# Fitting a nanobody to a cupin surface

A surface that mixes charged and hydrophobic groups poses an awkward problem: a binder must cover the nonpolar patches while replacing the water it strips from their polar neighbours. The site considered here, on a cupin type-2 domain-containing protein, is such a surface, and the binder is a nanobody. Every structure and binding effect described is computed, not measured.

Target sequence: MKEFPKFMRSERNHINASQQNTKDIDGYYFEGNDGSQMAFWTSYADRDSKEQIHEFDEYTVCVEGEYVEIFNGVEHVLKPGEEVFVPKGTPHHGRVKAGTRTIHCFGGKRIDQ

Starting nanobody: QLQLVESGGGLVQPGGSLRLSCEASGFTVSSNGMGWYRQAPGKQRELVAFILSDGATYYADSVKGRFTISRDNAKNTVYLQMNSLRPEDTAIYYCAKQPYDIGGPFGDYEYYWGKGTPVTVSS

Predicted structure:
Amino acid sequence: MKEFPKFMRSERNHINASQQNTKDIDGYYFEGNDGSQMAFWTSYADRDSKEQIHEFDEYTVCVEGEYVEIFNGVEHVLKPGEEVFVPKGTPHHGRVKAGTRTIHCFGGKRIDQ
Amino acid sequence: QLQLVESGGGLVQPGGSLRLSCEASGFTVSSNGMGWYRQAPGKQRELVAFILSDGATYYADSVKGRFTISRDNAKNTVYLQMNSLRPEDTAIYYCAKQPYDIGGPFGDYEYYWGKGTPVTVSS
């Protein structure tokens, strides 16, 4: 697929730019009854992330393109279908190629709208 | 106005101890992730220790067992107790507030940094 299906891109679930603080990424999210969240991001440019530390666990799968997660001194290069788990409290950063789509699942509230 | 003021740095011999302090204003340290970073000459700034809002802690492998991060919520202050200091620990130490626990994987957020406190470990 070249993009996420329409039902995953409801405007009510759109992550607004002020919460992403960049216009080169576009995302939508679902929130579970337990407060966990699942985000669907499309990256339009090559990007590096700043180092982050989450108050919750994070699971990421690459569905198109290439996504790199870096933590504990290891680069985890994700091609389509590959996944990575980053435990709560683990410093991590990453990079992404333009055209990449990823799904990120958080064991807590990552998006606050 | 967010401010972070580090203190407690200095010159110490190998094997010695220092306690760094970071007094915060404009926000509550207990409601935020807070950390200590360091930058040695010619190197990139690196994470040393971090304390999450729920009190859980993280330490870089190079300092595990020697350094302890803590906080005093009444004084709105974060500490780094540094024991068994080595010459490799020589750096400018910075207190930092993580800007958010929200946003995309590639946000352009700036951490809030203090001015740093220098630590020199030398014979």

Residues are numbered sequentially along each chain, not by an antibody scheme. At the start, the nanobody's CDR2 loop lies against target Ile53, Glu55 and Lys88, while CDR3 reaches target Trp41, Arg47, Lys50 and Arg110, among others. Each trial mutates the parent, meaning the best nanobody so far.

## Trial 1: E110R

Binder Glu110, which forms a salt bridge with target Lys50, becomes arginine. Predicted binding is weaker, and the parent stays. The variant has no reliable placement on the target, plausibly because an attractive pair becomes a meeting of positive charges.

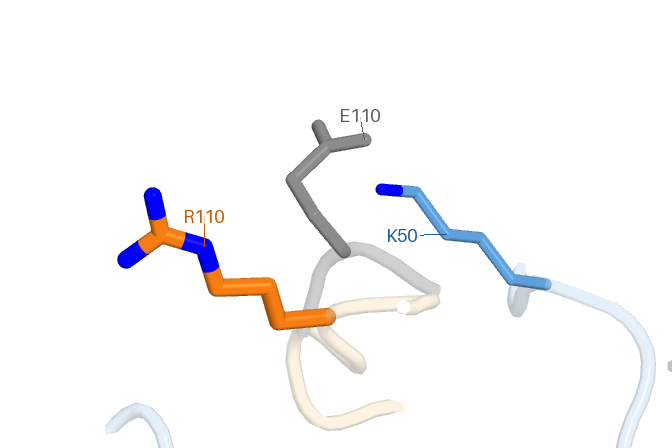
E110R beside target Lys50, with the old side chain gray, the new one orange and the target blue. Dashes in these pictures mark polar contacts in a single prediction; only those that persist from model to model count as bonds in the text.

## Trial 2: L52R, P105V, Y109L

Binder Leu52 rests against target Glu55, Lys88 and Gly89. Binder Pro105 contacts target Ile25, Trp41, Gln52 and His104, and the backbone of binder Tyr109 hydrogen-bonds to target Lys50. Replacing all three is expected to reduce affinity, so none is kept. No convincing complex emerges. Arginine may be repelled by target Lys88, and valine may loosen a loop that proline stiffens.

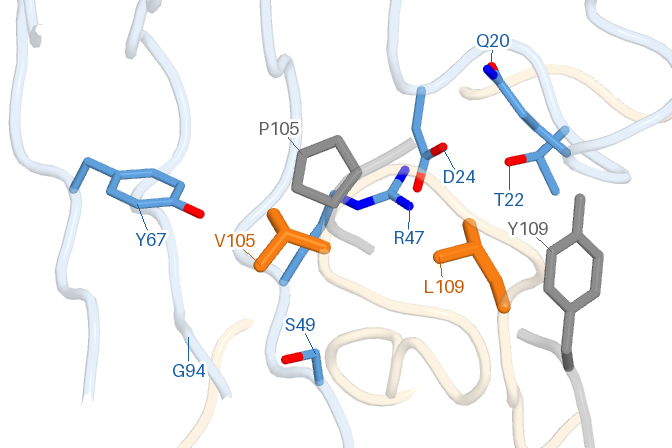
P105V and Y109L, with target residues including Gln20, Arg47 and Tyr67.

## Trial 3: G33I, A56S, I102R

In the parent, Gly33 only grazes target Glu55, Ala56 has no lasting contact, and Ile102 lies against target Arg110, hydrogen-bonding through its backbone. Together the mutations are predicted to be helpful, and all carry forward.

The new Ile33 contacts target Ile53 and Glu55, Ser56 brushes target Lys88, and Arg102 meets target Gln19. Binder Phe50 also gains target Pro91. Filling the space beside a hydrophobic residue is an attractive explanation, although no mutation is tested alone.

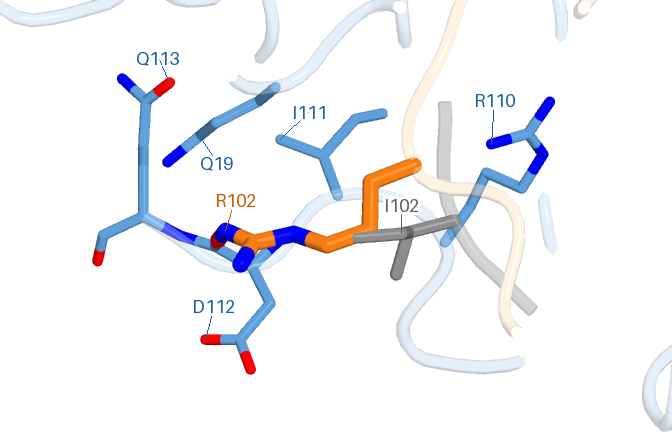
I102R near target Gln19, Arg110 and Asp112.

## Trial 4: Q98R, D101Y, P105S

Binder Gln98 touches target Ile53 and hydrogen-bonds to its backbone, while binder Asp101 now forms a salt bridge with target Arg110. Binder Pro105 sits against target Trp41, Tyr67 and His104. The variant is far less likely to bind, by the model, and is discarded. Its position is unresolved; losing an ion pair and a buried nonpolar ring together could account for that.

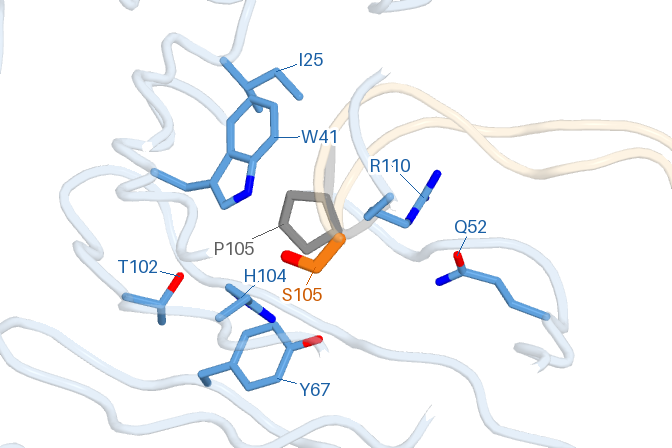
P105S among target Ile25, Trp41, Gln52, Tyr67 and His104.

## Trial 5: Q98I

Binder Gln98 changes alone, giving up the amide that hydrogen-bonds to the backbone of target Ile53. The mutation is expected to enhance affinity and joins the parent. Ile98 keeps the contact with target Ile53, and binder Arg102 leaves target Gln19 for a salt bridge with target Asp112. Nonpolar packing seems worth more here than the hydrogen bond, perhaps because burying an amide means stripping away its water.

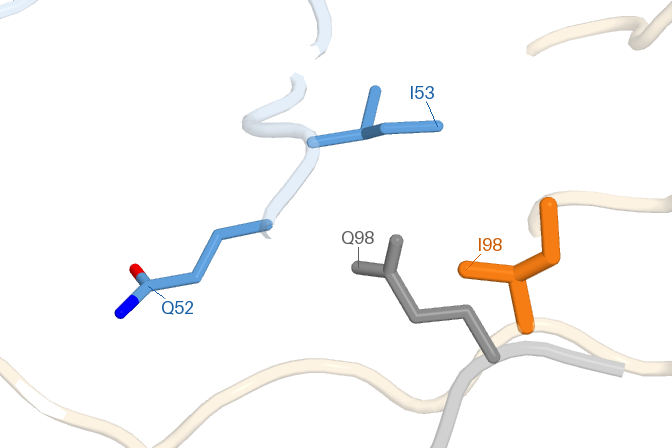
Q98I beside target Gln52 and Ile53.

## Trial 6: I33G, R102I

Two binder positions revert: Ile33, which contacts target Ile53 and Glu55, and Arg102, which pairs with target Asp112. Predicted binding is much weaker, so the parent stands. No dependable arrangement is found, presumably because packing and a salt bridge vanish together. The starting nanobody accommodates both Gly33 and Ile102, a reminder that a residue's effect depends on the sequence around it.

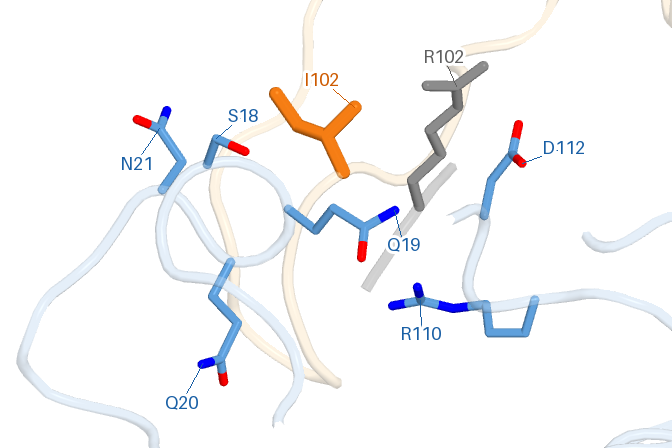
R102I near target Gln19, Arg110 and Asp112.

## Trial 7: D101N, Y111P

Binder Asp101 holds target Arg110 through a salt bridge, packing and a backbone hydrogen bond, whereas binder Tyr111 merely skims target Glu51. With both mutations, predicted binding is stronger, and the variant becomes the parent.

Asn101 retains only the backbone bond, and Pro111 makes no regular contact. Elsewhere, binder Gly107 gains a backbone hydrogen bond to target Lys50, and binder Glu110 settles against that lysine. Proline may favor a useful loop shape, though the contribution of each mutation is unknown.

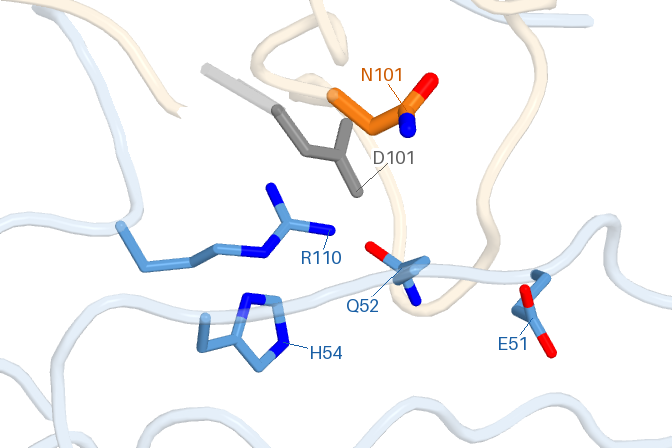
D101N with target Glu51, Gln52, His54 and Arg110.

## Trial 8: I98V, R102Q

This trial shortens binder Ile98, which touches target Ile53, and neutralizes binder Arg102, the partner of target Asp112. The pair is predicted to be harmful and is dropped. Val98 has no sustained contact, while Gln102 turns to target Gln19. Valine is probably too short to reach, and the lost salt bridge may add to the cost.

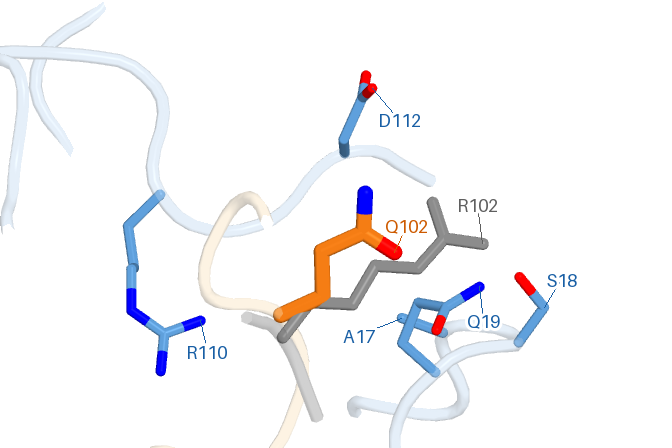
R102Q near target Gln19, Arg110 and Asp112.

## Trial 9: L52H, D108N

Binder Leu52 lies against target Glu55 and Lys88, and binder Asp108 forms a salt bridge with target Arg47. Mutating both is expected to reduce affinity sharply, and the parent is retained. The variant cannot be placed with confidence. Glutamate and lysine have nonpolar stems beneath their charged tips, which leucine may cover better than a polar histidine ring.

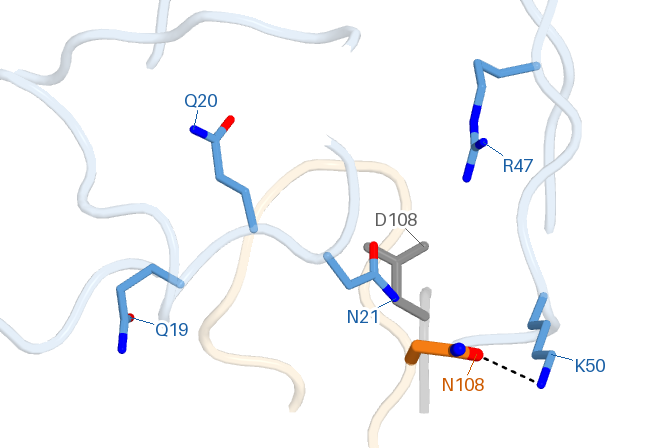
D108N with target Asn21, Arg47 and Lys50.

## Trial 10: F50W, L52H, P105Y

Binder Phe50 covers target Ile53, Gly89 and Pro91, and binder Leu52 meets target Glu55 and Lys88. Binder Pro105 nestles among target Ile25, Trp41 and Tyr67. The three mutations are predicted to be very harmful, and none is adopted. With no trustworthy complex to inspect, crowding is a reasonable guess, since larger rings enter places that are already filled.

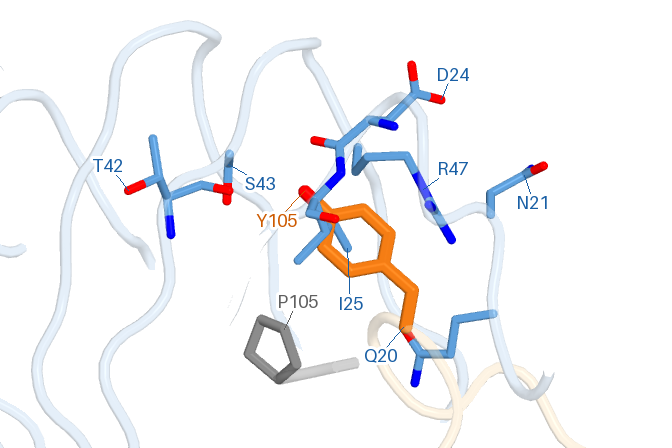
P105Y laid onto the parent's pose, near target Ile25, Ser43 and Arg47.

## Trial 11: I33L

Binder Ile33, in contact with target Ile53 and Glu55, becomes its isomer leucine. By the model, this variant is far less likely to bind, so isoleucine stays. No clear binding mode remains. Because size and hydrophobicity hardly change, shape is the likely cause: isoleucine branches next to the backbone, and leucine one carbon farther out.

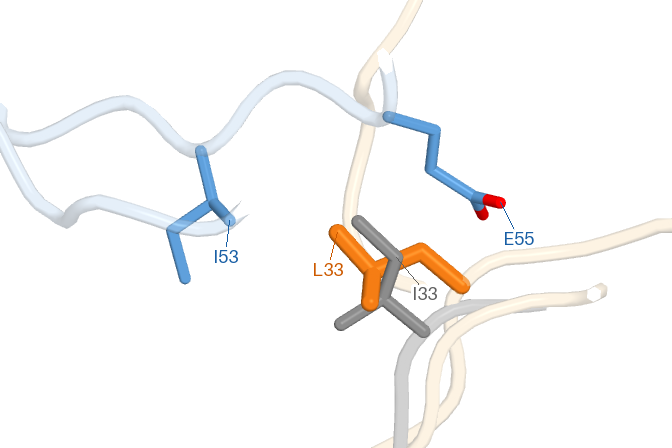
I33L beside target Ile53 and Glu55.

## Trial 12: R102P, G104S, D108N

Binder Arg102 and Asp108 pair with target Asp112 and Arg47, respectively, and the backbone of binder Gly104 bonds to target Arg110. The combination is predicted to be harmless but no improvement, so the parent continues.

Pro102 touches target Gln19, Asn108 touches target Asn21, and Ser104 adds target Gln20 while keeping its backbone bond. These contacts may offset the lost salt bridges. The result also casts suspicion on L52H in trial 9, without proving it responsible.

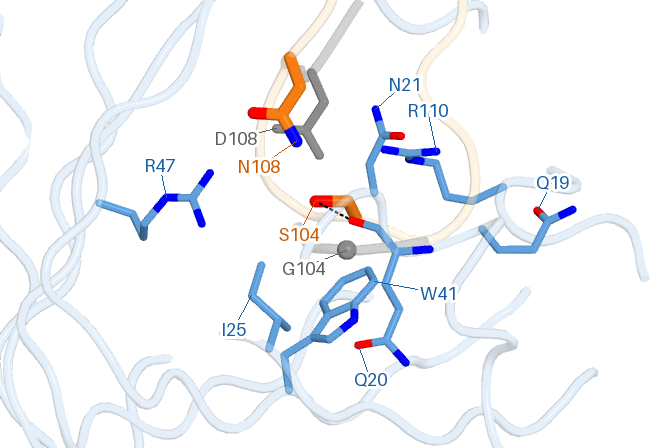
G104S and D108N among target Gln20, Asn21, Arg47 and Arg110.

## Trial 13: S53Y, G107W, D108H

Binder Ser53 hydrogen-bonds to target Glu55, the backbone of binder Gly107 bonds to target Ser49 and Lys50, and binder Asp108 pairs with target Arg47. Predicted binding is far weaker after these mutations, which are rejected. The nanobody finds no settled position. Bulky rings probably prevent the close approach that those hydrogen bonds need.

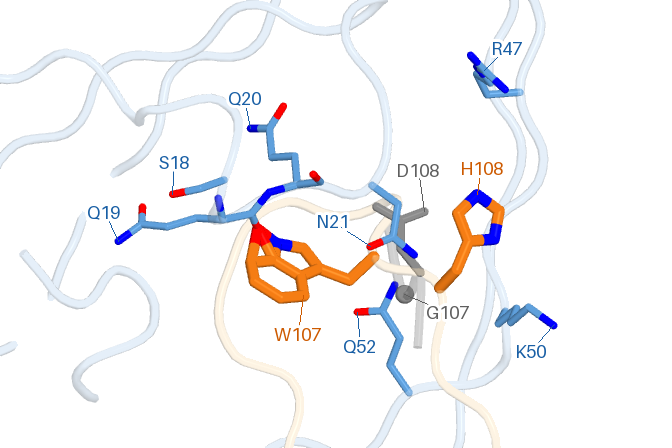
D108H and G107W near target Asn21, Arg47, Lys50 and Gln52.

## Trial 14: F50V, R102H, P105V

Valine replaces both binder Phe50, over target Ile53, Gly89 and Pro91, and binder Pro105, against target Ile25, Trp41 and Tyr67. Histidine replaces binder Arg102, opposite target Asp112. The set is expected to reduce affinity and is not carried forward.

The nanobody shifts. Val50 scarcely reaches target Ile53, Val105 skirts target Ser18 to Gln20, and His102 has no stable partner. Binder Leu52 and Tyr58 gain contacts along target Gly89 to Pro91, but binder Gly104 loses target Arg110, and binder Phe106 loses target Ile25 and Arg47. The gains apparently do not repay the unseating of CDR3.

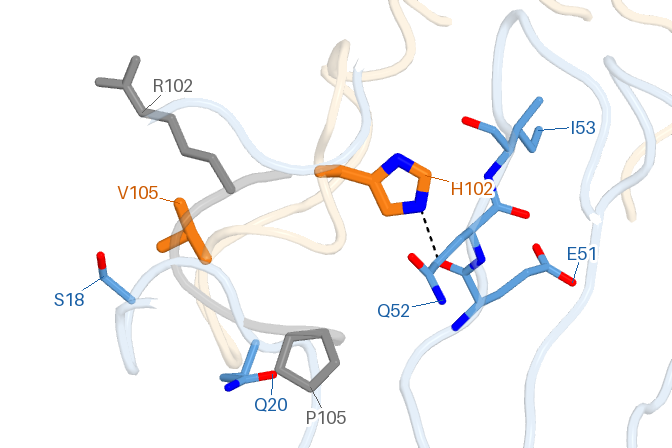
P105V and R102H near target Ser18, Gln20 and Gln52, with the parent laid onto the new pose.

## Trial 15: I33D

Aspartate takes the place of binder Ile33, next to target Ile53 and Glu55. The mutation is predicted to be severely harmful, leaving the parent unchanged. No credible complex results, likely because a negative charge replaces hydrophobic cover right beside another carboxylate.

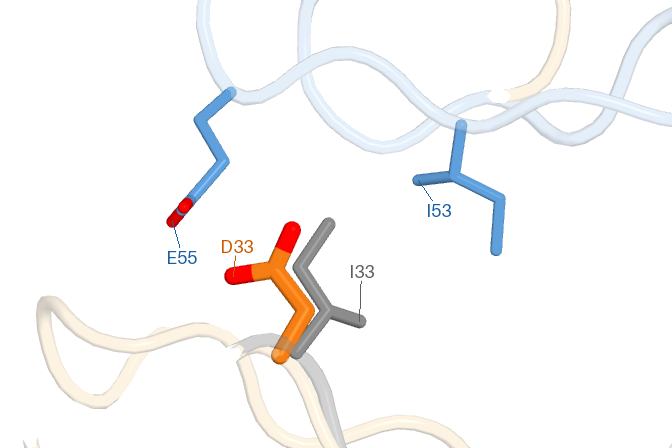
I33D laid onto the parent's pose, beside target Ile53 and Glu55.

## Trial 16: E110D

Binder Glu110, which lies against target Lys50 in a salt bridge, is shortened by one carbon. The variant is more likely to bind, by the model, and becomes the parent. Asp110 preserves both interactions, and binder Phe106 gains contact with target Tyr67. Taken with E110R, this suggests that negative charge matters here and that a shorter, less flexible side chain seats the loop better.

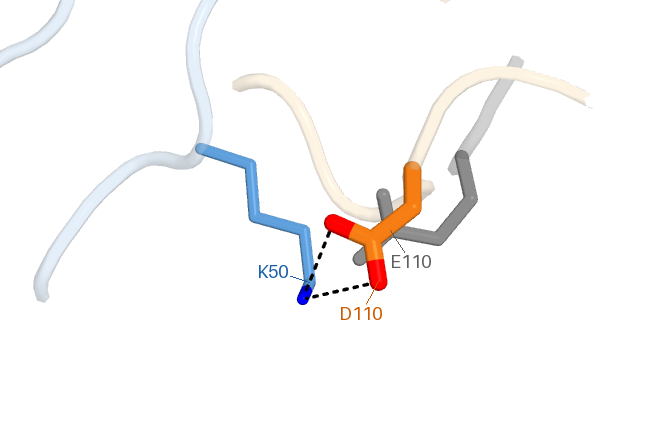
E110D beside target Lys50.

## Trial 17: G103N

Binder Gly103, in glancing contact with target Ile15, Gln20, Trp41 and Arg110, becomes asparagine. Predicted binding is about the same, and glycine is retained. Asn103 rests on target Ile15 and hydrogen-bonds to target Gln19, but binder Tyr100 loses its bond to the backbone of target Lys109. Gain and loss appear to cancel.

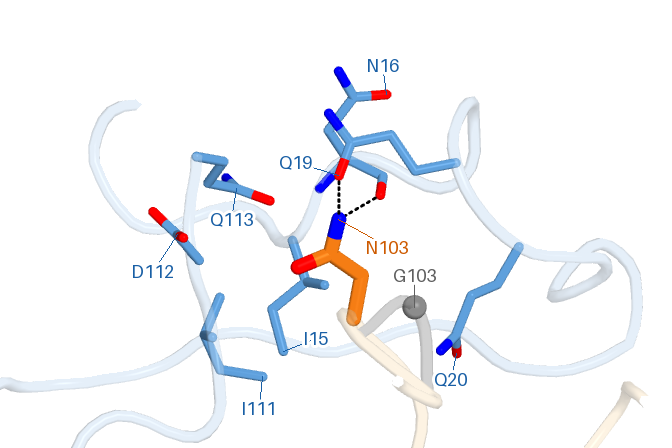
G103N near target Ile15, Gln19 and Gln20.

## Trial 18: S53Y, Y109E

Binder Ser53 bonds to target Glu55 through its hydroxyl and backbone, while binder Tyr109 lightly touches target Asn21 and Lys50. These mutations are expected to reduce affinity greatly and are set aside. The bound arrangement is uncertain. Both variants containing S53Y fare poorly, which suggests that tyrosine cannot stand in for serine, although neither isolates it.

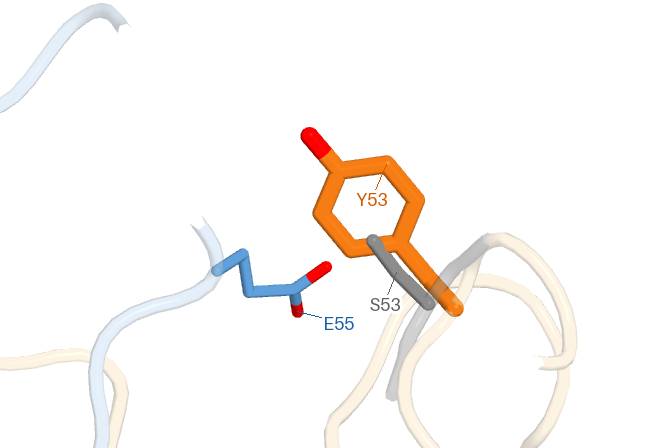
S53Y beside target Glu55.

## Trial 19: P105Y, F106Q

Binder Pro105 contacts target Ile25, Trp41 and Gln52, and binder Phe106 sits among target Ile25, Arg47, Ser49, Tyr67 and Val96. With both replaced, predicted binding is much weaker, and the parent holds.

Neither new residue keeps a steady contact. Binder Tyr100 also loses its hydrogen bond to target Arg110, as does binder Gly107 with target Ser49 and Lys50. The proline and phenylalanine probably form an anchor that positions the surrounding loop.

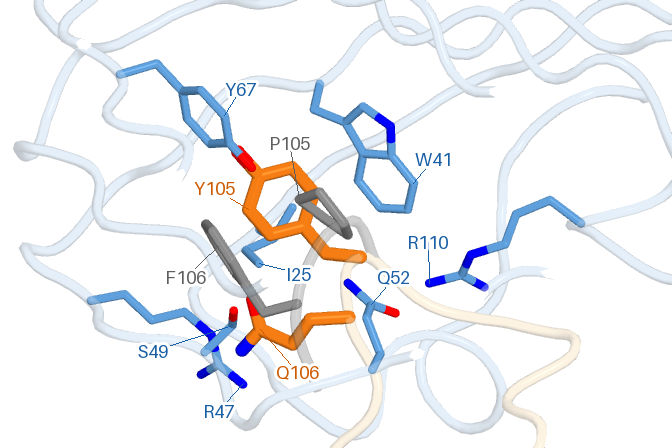
F106Q and P105Y among target Ile25, Trp41, Arg47 and Tyr67.

## The resulting design

The best design is the one from trial 16, carrying G33I, A56S, Q98I, D101N, I102R, E110D and Y111P. Its predicted binding is far stronger than that of the starting nanobody, though the modelled interface is only moderately confident.

Final nanobody: QLQLVESGGGLVQPGGSLRLSCEASGFTVSSNIMGWYRQAPGKQRELVAFILSDGSTYYADSVKGRFTISRDNAKNTVYLQMNSLRPEDTAIYYCAKIPYNRGGPFGDYDPYWGKGTPVTVSS

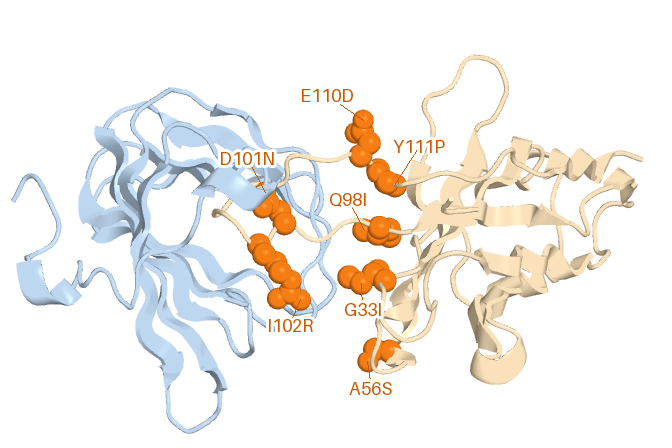
The final complex, with the target pale blue, the binder pale orange and side chains that differ from the start as orange spheres.

## What this target wants from a binder

The predictions favor closely fitted hydrophobic cover for target Ile53, supplied by binder Ile33, Phe50 and Ile98. Single mutations support isoleucine at both 33 and 98. They also favor an acid, preferably aspartate, at binder position 110 opposite target Lys50.

Combined mutations give less direct support to a second anchor, with compact Pro105 against target Ile25 and Trp41 and aromatic Phe106 against target Tyr67 and Val96. Around target Glu55 and Lys88, the favored binder offers nonpolar Leu52, small hydrogen-bonding Ser53 and acidic Asp54, the last never varied. CDR3 backbone bonds to target Ser49, Lys50, Gln52 and Arg110 complete the interface, while the salt bridges of binder Arg102 and Asp108 appear replaceable.

The predictions disfavor leucine or aspartate at binder position 33 and arginine at 110. They also disfavor combinations that shrink 50 or 98, replace Leu52 or Pro105, or put large rings at 53 or 107. Matching the existing shape appears to matter more here than accumulating contacts.